# Nanobody mutants against Gemella endonuclease III

The target is endonuclease III from Gemella: MTGLTNKKLNEKAKKVSKYLDRVFPNVECELNFSNNLELIIAVLLSAQCKDEYVNRATVGLFEKYKTIDDYADAKVNDIEKLIKSLGLYKAKSKNIVGMANMLRDVYDYKIPQTREELIKLPGVGRKTANVVLSVGFGIPAIAVDTHVERVTKLMGLVDMNATPLEVEKKLMEIFPMKDWGKIHHQLIHLGRYKLPARGEKDTDPELERLLIE

The starting nanobody, numbered sequentially along its chain: EVQLVESGGGVVQPGGSLRLSCAASGFTFSDYTMYWYRQAAGIERELIASIALFDITNYVKSVKGRFTISRDNSENTMYLQMNSLRAEDTGLYYCAKLRRFPYYYSGYLGDENLYWGQGTLVTVSS

Every structure and effect described here is a model's prediction, and none has been checked by experiment.

1. How would you characterise the impact on the bound state of arginine in place of both Ser106 and Tyr108, in the binder's CDR3? The bound state is predicted to be greatly destabilised. In the parent, here the starting nanobody, Ser106 brushes target residues including Lys182 and His185, while Tyr108 rests against that same lysine. The mutant cannot be placed reliably on the target. Added positive charge near a lysine is a plausible cause, though this pair does not separate the two replacements.

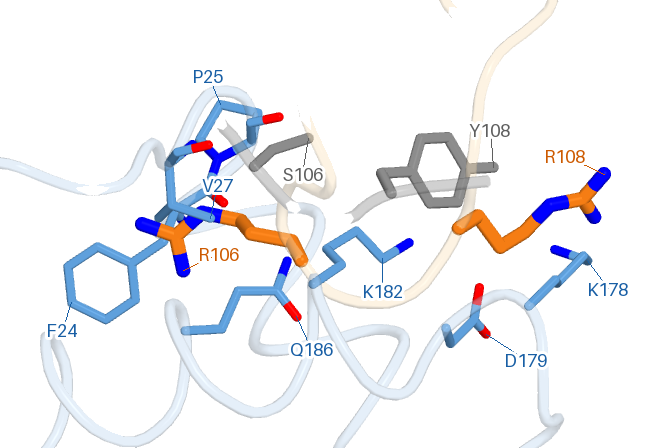
Arginine in place of Ser106 and Tyr108, overlaid on the parent's pose, with old side chains gray, new ones orange and target residues, including Lys178, Asp179 and Lys182, blue. These views use one predicted model apiece and draw its polar contacts as dashes; some don't hold up in repeat predictions, and the text doesn't count them.

2. Would asparagine in place of Ser106 alone tighten or loosen the grip on the target? Loosen it, and by a lot, the model predicts. The binder's serine lies lightly against the target's Val27, Glu28, Gly181, Lys182 and His185; with asparagine, no dependable binding arrangement emerges. Since both side chains are polar and uncharged, the likelier difficulty is size. A residue that makes little contact may still have little room.

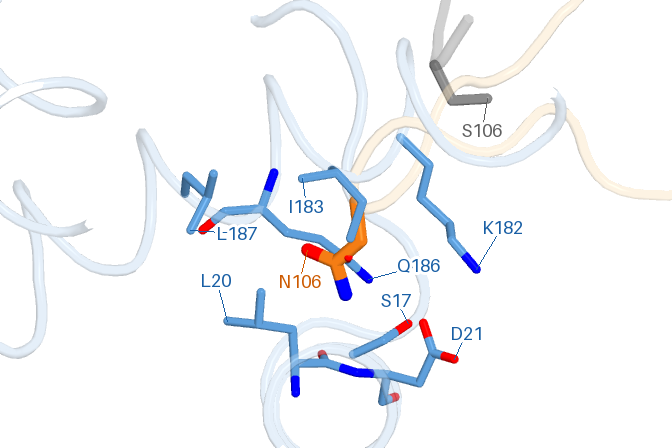
Asparagine in place of Ser106, overlaid on the parent's pose, with target residues including Asp21, Lys182 and Gln186.

3. What is your call on leucine in place of Ile56 in CDR2, with glutamine in place of Leu109 in CDR3: keep, cut, or indifferent? Cut; predicted binding worsens sharply. The parent's Ile56 sits against the target's Thr114, and its Leu109 both leans on the target's Lys178 and shares a backbone hydrogen bond with it. The mutant's position is uncertain. Polar glutamine may be a poor partner for the hydrocarbon stem of lysine, but either replacement could be responsible.

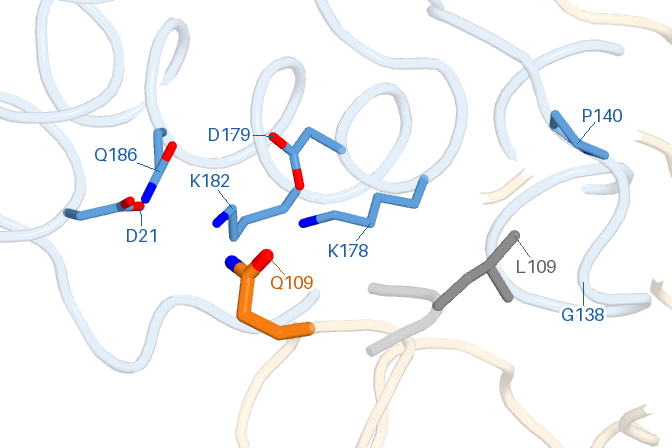
Glutamine in place of Leu109, overlaid on the parent's pose, with target residues including Lys178, Asp179 and Lys182.

4. Does proline in place of Leu53, in CDR2, weaken the interaction between binder and target? No, the interaction is predicted to tighten. Leu53 lies against the target's Gln113 and hydrogen-bonds to it through the binder's backbone. Proline keeps the packing and loses that bond, but the binder's neighbouring Phe54 now makes a backbone bond to the same glutamine. Proline's ring restricts the backbone, and may hold the loop in a suitable shape. This mutant becomes the parent.

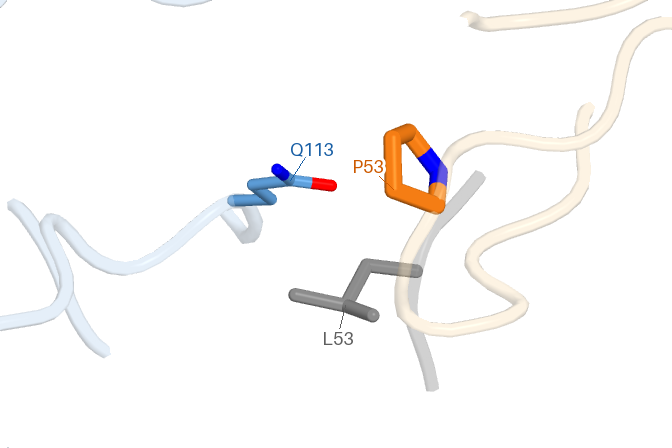
Proline in place of Leu53, with the target's Gln113.

5. Does threonine in place of Ala52 in CDR2, together with serine in place of Leu109 in CDR3, compromise recognition of the target? Yes, predicted recognition is severely compromised. The parent's Ala52 and Leu109 touch the target's Ile139 and Lys178 respectively, whereas the mutant finds no convincing fit. Threonine adds a branch where there was only a methyl group, and serine removes most of a hydrophobic side chain. Crowding, lost packing or both could be at work.

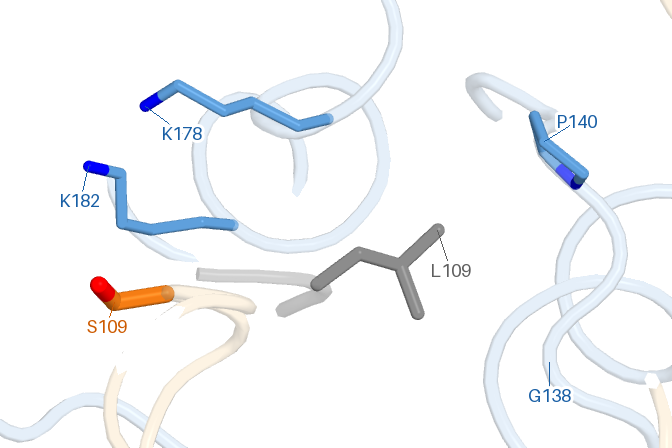
Serine in place of Leu109, overlaid on the parent's pose, with the target's Gly138, Pro140, Lys178 and Lys182.

6. What does proline in place of Gly107, in CDR3, do to the bound state? The modelled bound state is strongly destabilised. The glycine only grazes the target's Ser134, Gly181 and Lys182, and the mutant's placement is too doubtful to read contacts from. Glycine takes up minimal space and allows backbone angles that proline forbids, so the loop may depend on either property.

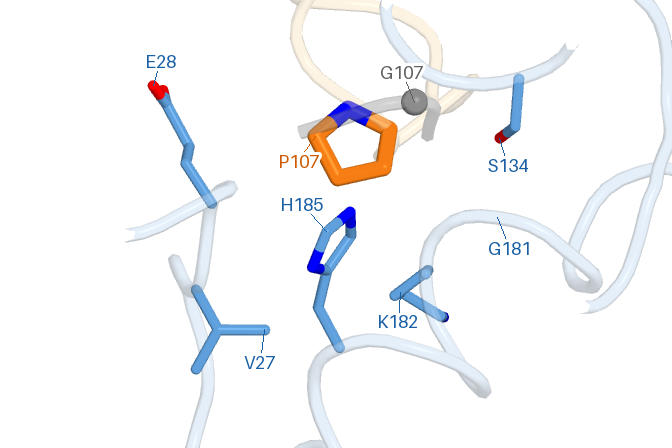
Proline in place of Gly107, with target residues including Ser134, Gly181 and Lys182.

7. Would isoleucine in place of Tyr59 in CDR2, with threonine in place of Gly107 in CDR3, tighten or loosen the grip? The prediction is a far looser grip. The parent's Tyr59 just reaches the target's Met177, and its Gly107 is only lightly engaged too, yet the mutant has no trustworthy bound arrangement. That fits a need for glycine at binder position 107, although the accompanying isoleucine prevents a firm attribution.

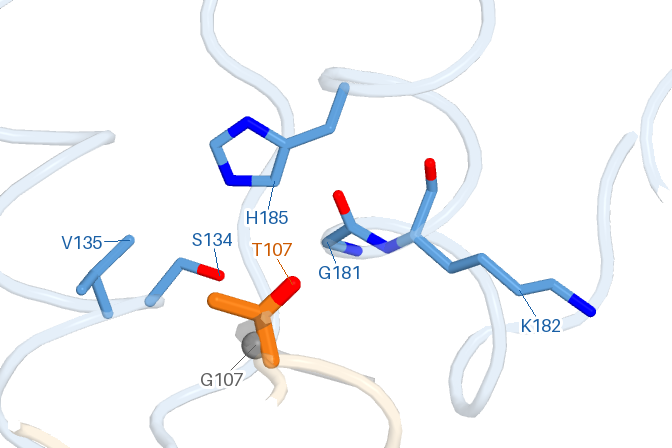
Threonine in place of Gly107, with target residues including Ser134, Val135 and Lys182.

8. Keep, cut, or indifferent: what would you say to arginine in place of the binder's Tyr108 on its own? Cut; computed binding worsens. Tyrosine lies against the target's Asp179 and Lys182. Arginine forms a salt bridge with that aspartate, but brings positive charge close to the target's Lys178 and Lys182. The binder's Gly107 gains a backbone hydrogen bond, while its Phe54 and Tyr105 lose theirs and its Asn58 leaves the target's Pro140. Repulsion and these wider losses seem to outweigh the salt bridge.

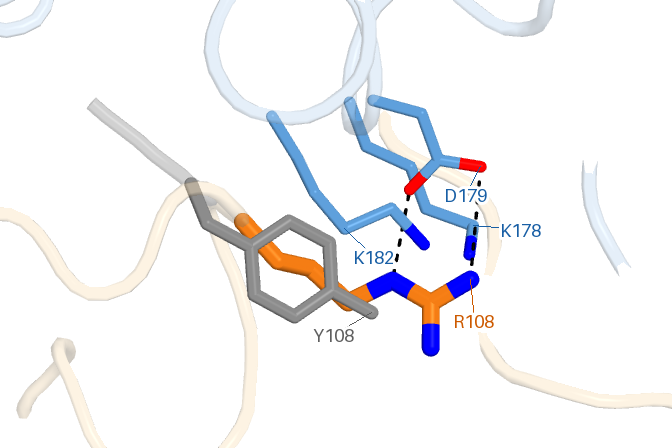
Arginine in place of Tyr108, with the target's Lys178, Asp179 and Lys182.

9. Does leucine in place of Phe54 in CDR2, with proline in place of Phe101 in CDR3, weaken the interaction? No, the predicted interaction tightens greatly. Leucine gives up phenylalanine's contact with the target's Lys110 but keeps the packing and backbone bond to its Gln113. Neither this parent's Phe101 nor the new proline touches the target steadily. Next door, however, the binder's Pro102 settles onto the target's Gly136, Phe137 and Gly138, while binder Tyr105 releases target Glu28 and Cys29. A reshaped CDR3 may explain the gain, though neither replacement is tested alone. Both pass into the new parent.

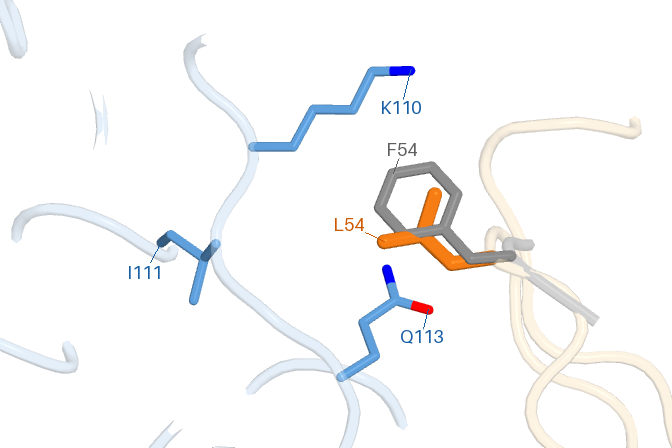
Leucine in place of Phe54, with the target's Lys110, Ile111 and Gln113.

10. Does tyrosine in place of Leu109, in CDR3, compromise recognition of the target? Yes, recognition is expected to suffer. Leucine rests on the target's Lys178. Tyrosine instead lies against the target's Gly138 and hydrogen-bonds to the backbone of its Ser134. New contacts need not repay the loss of an old one: an aliphatic side chain beside the lysine appears to suit this spot better than a larger ring with a polar tip.

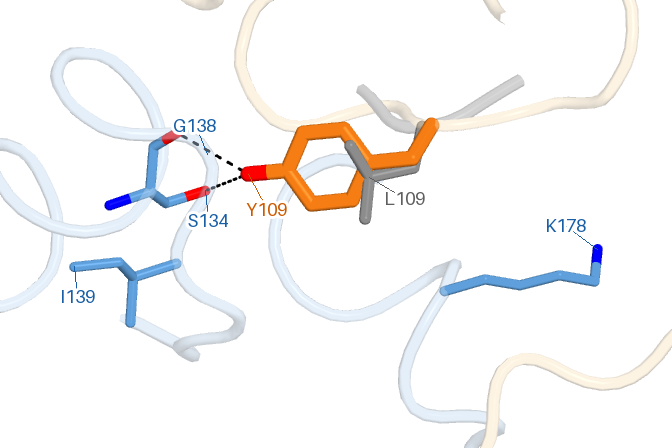
Tyrosine in place of Leu109, with the target's Ser134, Gly138, Ile139 and Lys178.

11. How would you characterise the effect of glutamine in place of Ala52, in CDR2, on the bound state? In the prediction, it is heavily destabilised. Alanine's methyl group meets the target's hydrophobic Ile139, and with glutamine the model cannot settle on where the binder sits. A long, polar side chain probably does not fit there. The earlier mutant carrying threonine at this position agrees, although it had a second replacement.

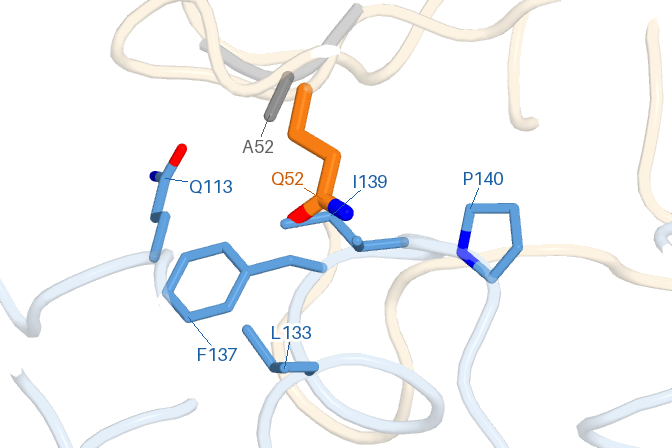
Glutamine in place of Ala52, overlaid on the parent's pose, with target residues including Phe137, Ile139 and Pro140.

12. Would glycine in place of Pro102, in CDR3, tighten or loosen the grip on the target? Loosen it greatly, by the model's account. The proline ring covers the target's Gly136, Phe137 and Gly138, whereas glycine merely skims the target's Val135 and Gly136. A glycine-rich stretch of target offers exposed backbone for a compact ring to lie on. Removing the ring probably costs both that fit and some stiffness in the binder's loop.

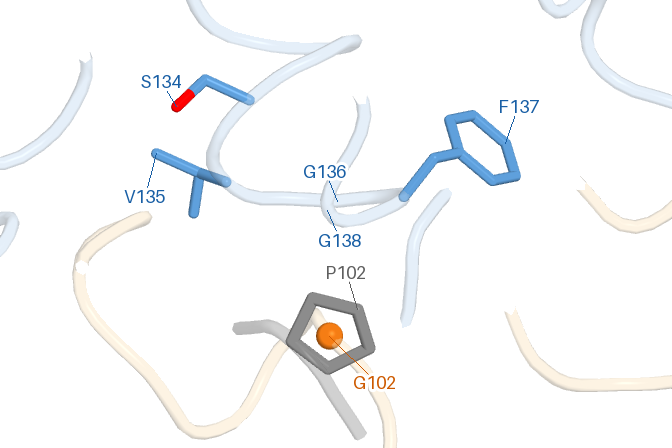
Glycine in place of Pro102, with the target's Ser134 through Gly138.

13. What is your call on valine in place of Asn58, in CDR2: keep, cut, or indifferent? Keep; predicted binding improves. Both side chains press against the target's Pro140, so the partner is unchanged. Valine, however, offers that nonpolar ring a hydrocarbon surface where asparagine offers an amide. The closer chemical match may explain the gain, which comes even though the binder's Val60 loses touch with the target's Met177. This mutant is now the parent.

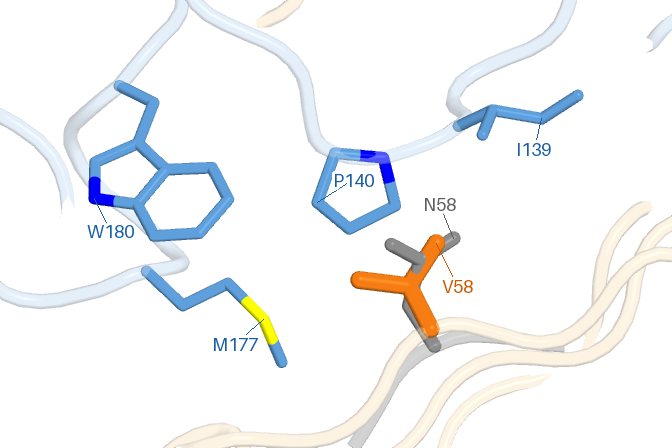
Valine in place of Asn58, with the target's Ile139, Pro140, Met177 and Trp180.

14. Does leucine in place of both Ile56 in CDR2 and Tyr108 in CDR3 weaken the interaction? No, the modelled interaction is essentially unaffected. Leu56 stays on the target's Thr114 and trades its Gln113 for its Ile139. Leu108 holds the target's Lys182 but not its Lys178 or Asp179. Elsewhere the binder gains packing through Pro53 and Ser106, while losing some through Tyr103, along with backbone bonds to target Lys178. These shifts may cancel, and the parent stays. Leucine's tolerance at position 56 here also casts suspicion on the glutamine in the third mutant.

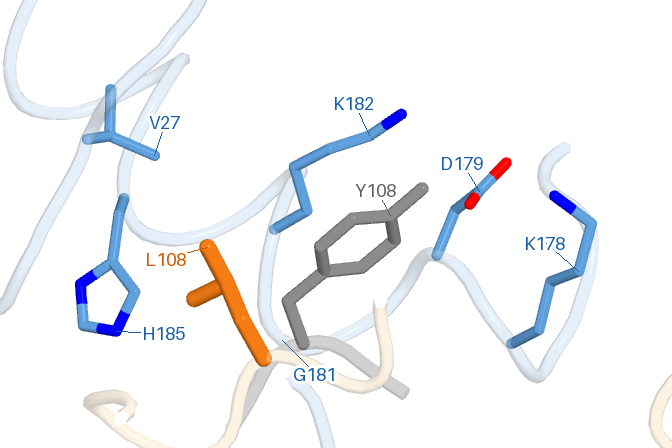
Leucine in place of Tyr108, with target residues including Lys178, Asp179 and Lys182.

15. Does glutamine in place of Gly110, in CDR3, compromise recognition of the target? No, predicted recognition is about the same. Glycine scarcely meets the target's Lys178; glutamine hydrogen-bonds to that residue's backbone and to target Asp179, and lies against target Lys182. Meanwhile the binder's Leu109 loses its backbone bond to Lys178, and its Tyr108 exchanges Asp179 for the target's Val27 and His185. The contacts seem to be redistributed without net benefit, so the parent is retained.

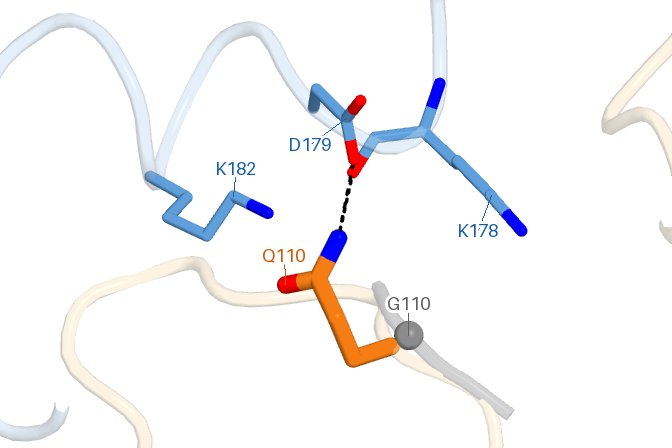
Glutamine in place of Gly110, with the target's Lys178, Asp179 and Lys182.

The best design overall carries proline in place of Leu53, leucine in place of Phe54, valine in place of Asn58 and proline in place of Phe101. It is predicted to bind far better than the starting nanobody, with a confidently modelled interface.

Its sequence is: EVQLVESGGGVVQPGGSLRLSCAASGFTFSDYTMYWYRQAAGIERELIASIAPLDITVYVKSVKGRFTISRDNSENTMYLQMNSLRAEDTGLYYCAKLRRPPYYYSGYLGDENLYWGQGTLVTVSS

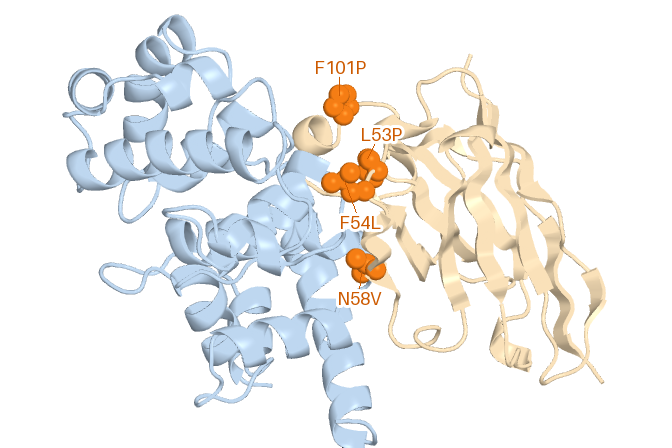
The whole final complex, with the target pale blue, the binder pale orange and the side chains that differ from the start as orange spheres.

What, then, does this target want from a binder? The predictions favor close cover of the target's stretch from Val135 to Pro140. The binder's Thr33, Tyr35 and Tyr103 hydrogen-bond to its backbone, while Ser50, Ala52, Val58 and Pro102 supply the packing. The preferred side chains are compact and nonpolar: alanine at 52, valine at 58 and proline at 102. Proline at 53 is also favored, as is the pairing of leucine at 54, which engages the target's Gln113, with proline at 101.

The other main anchor is the target's helix bearing Lys178 and Lys182. The binder's Glu44 and Asp111 form salt bridges with the first lysine, and its Tyr37, Leu47, Tyr108 and Leu109 gather around it. Here the predictions favor leucine at binder position 109 and a sizeable uncharged side chain at 108, preceded by serine at 106 and glycine at 107. Positions 56 and 110 appear to allow some latitude. They argue against arginine beside the target's lysines, polar replacements at 109, loss of the ring at 102, and added bulk at 52, 106 or 107.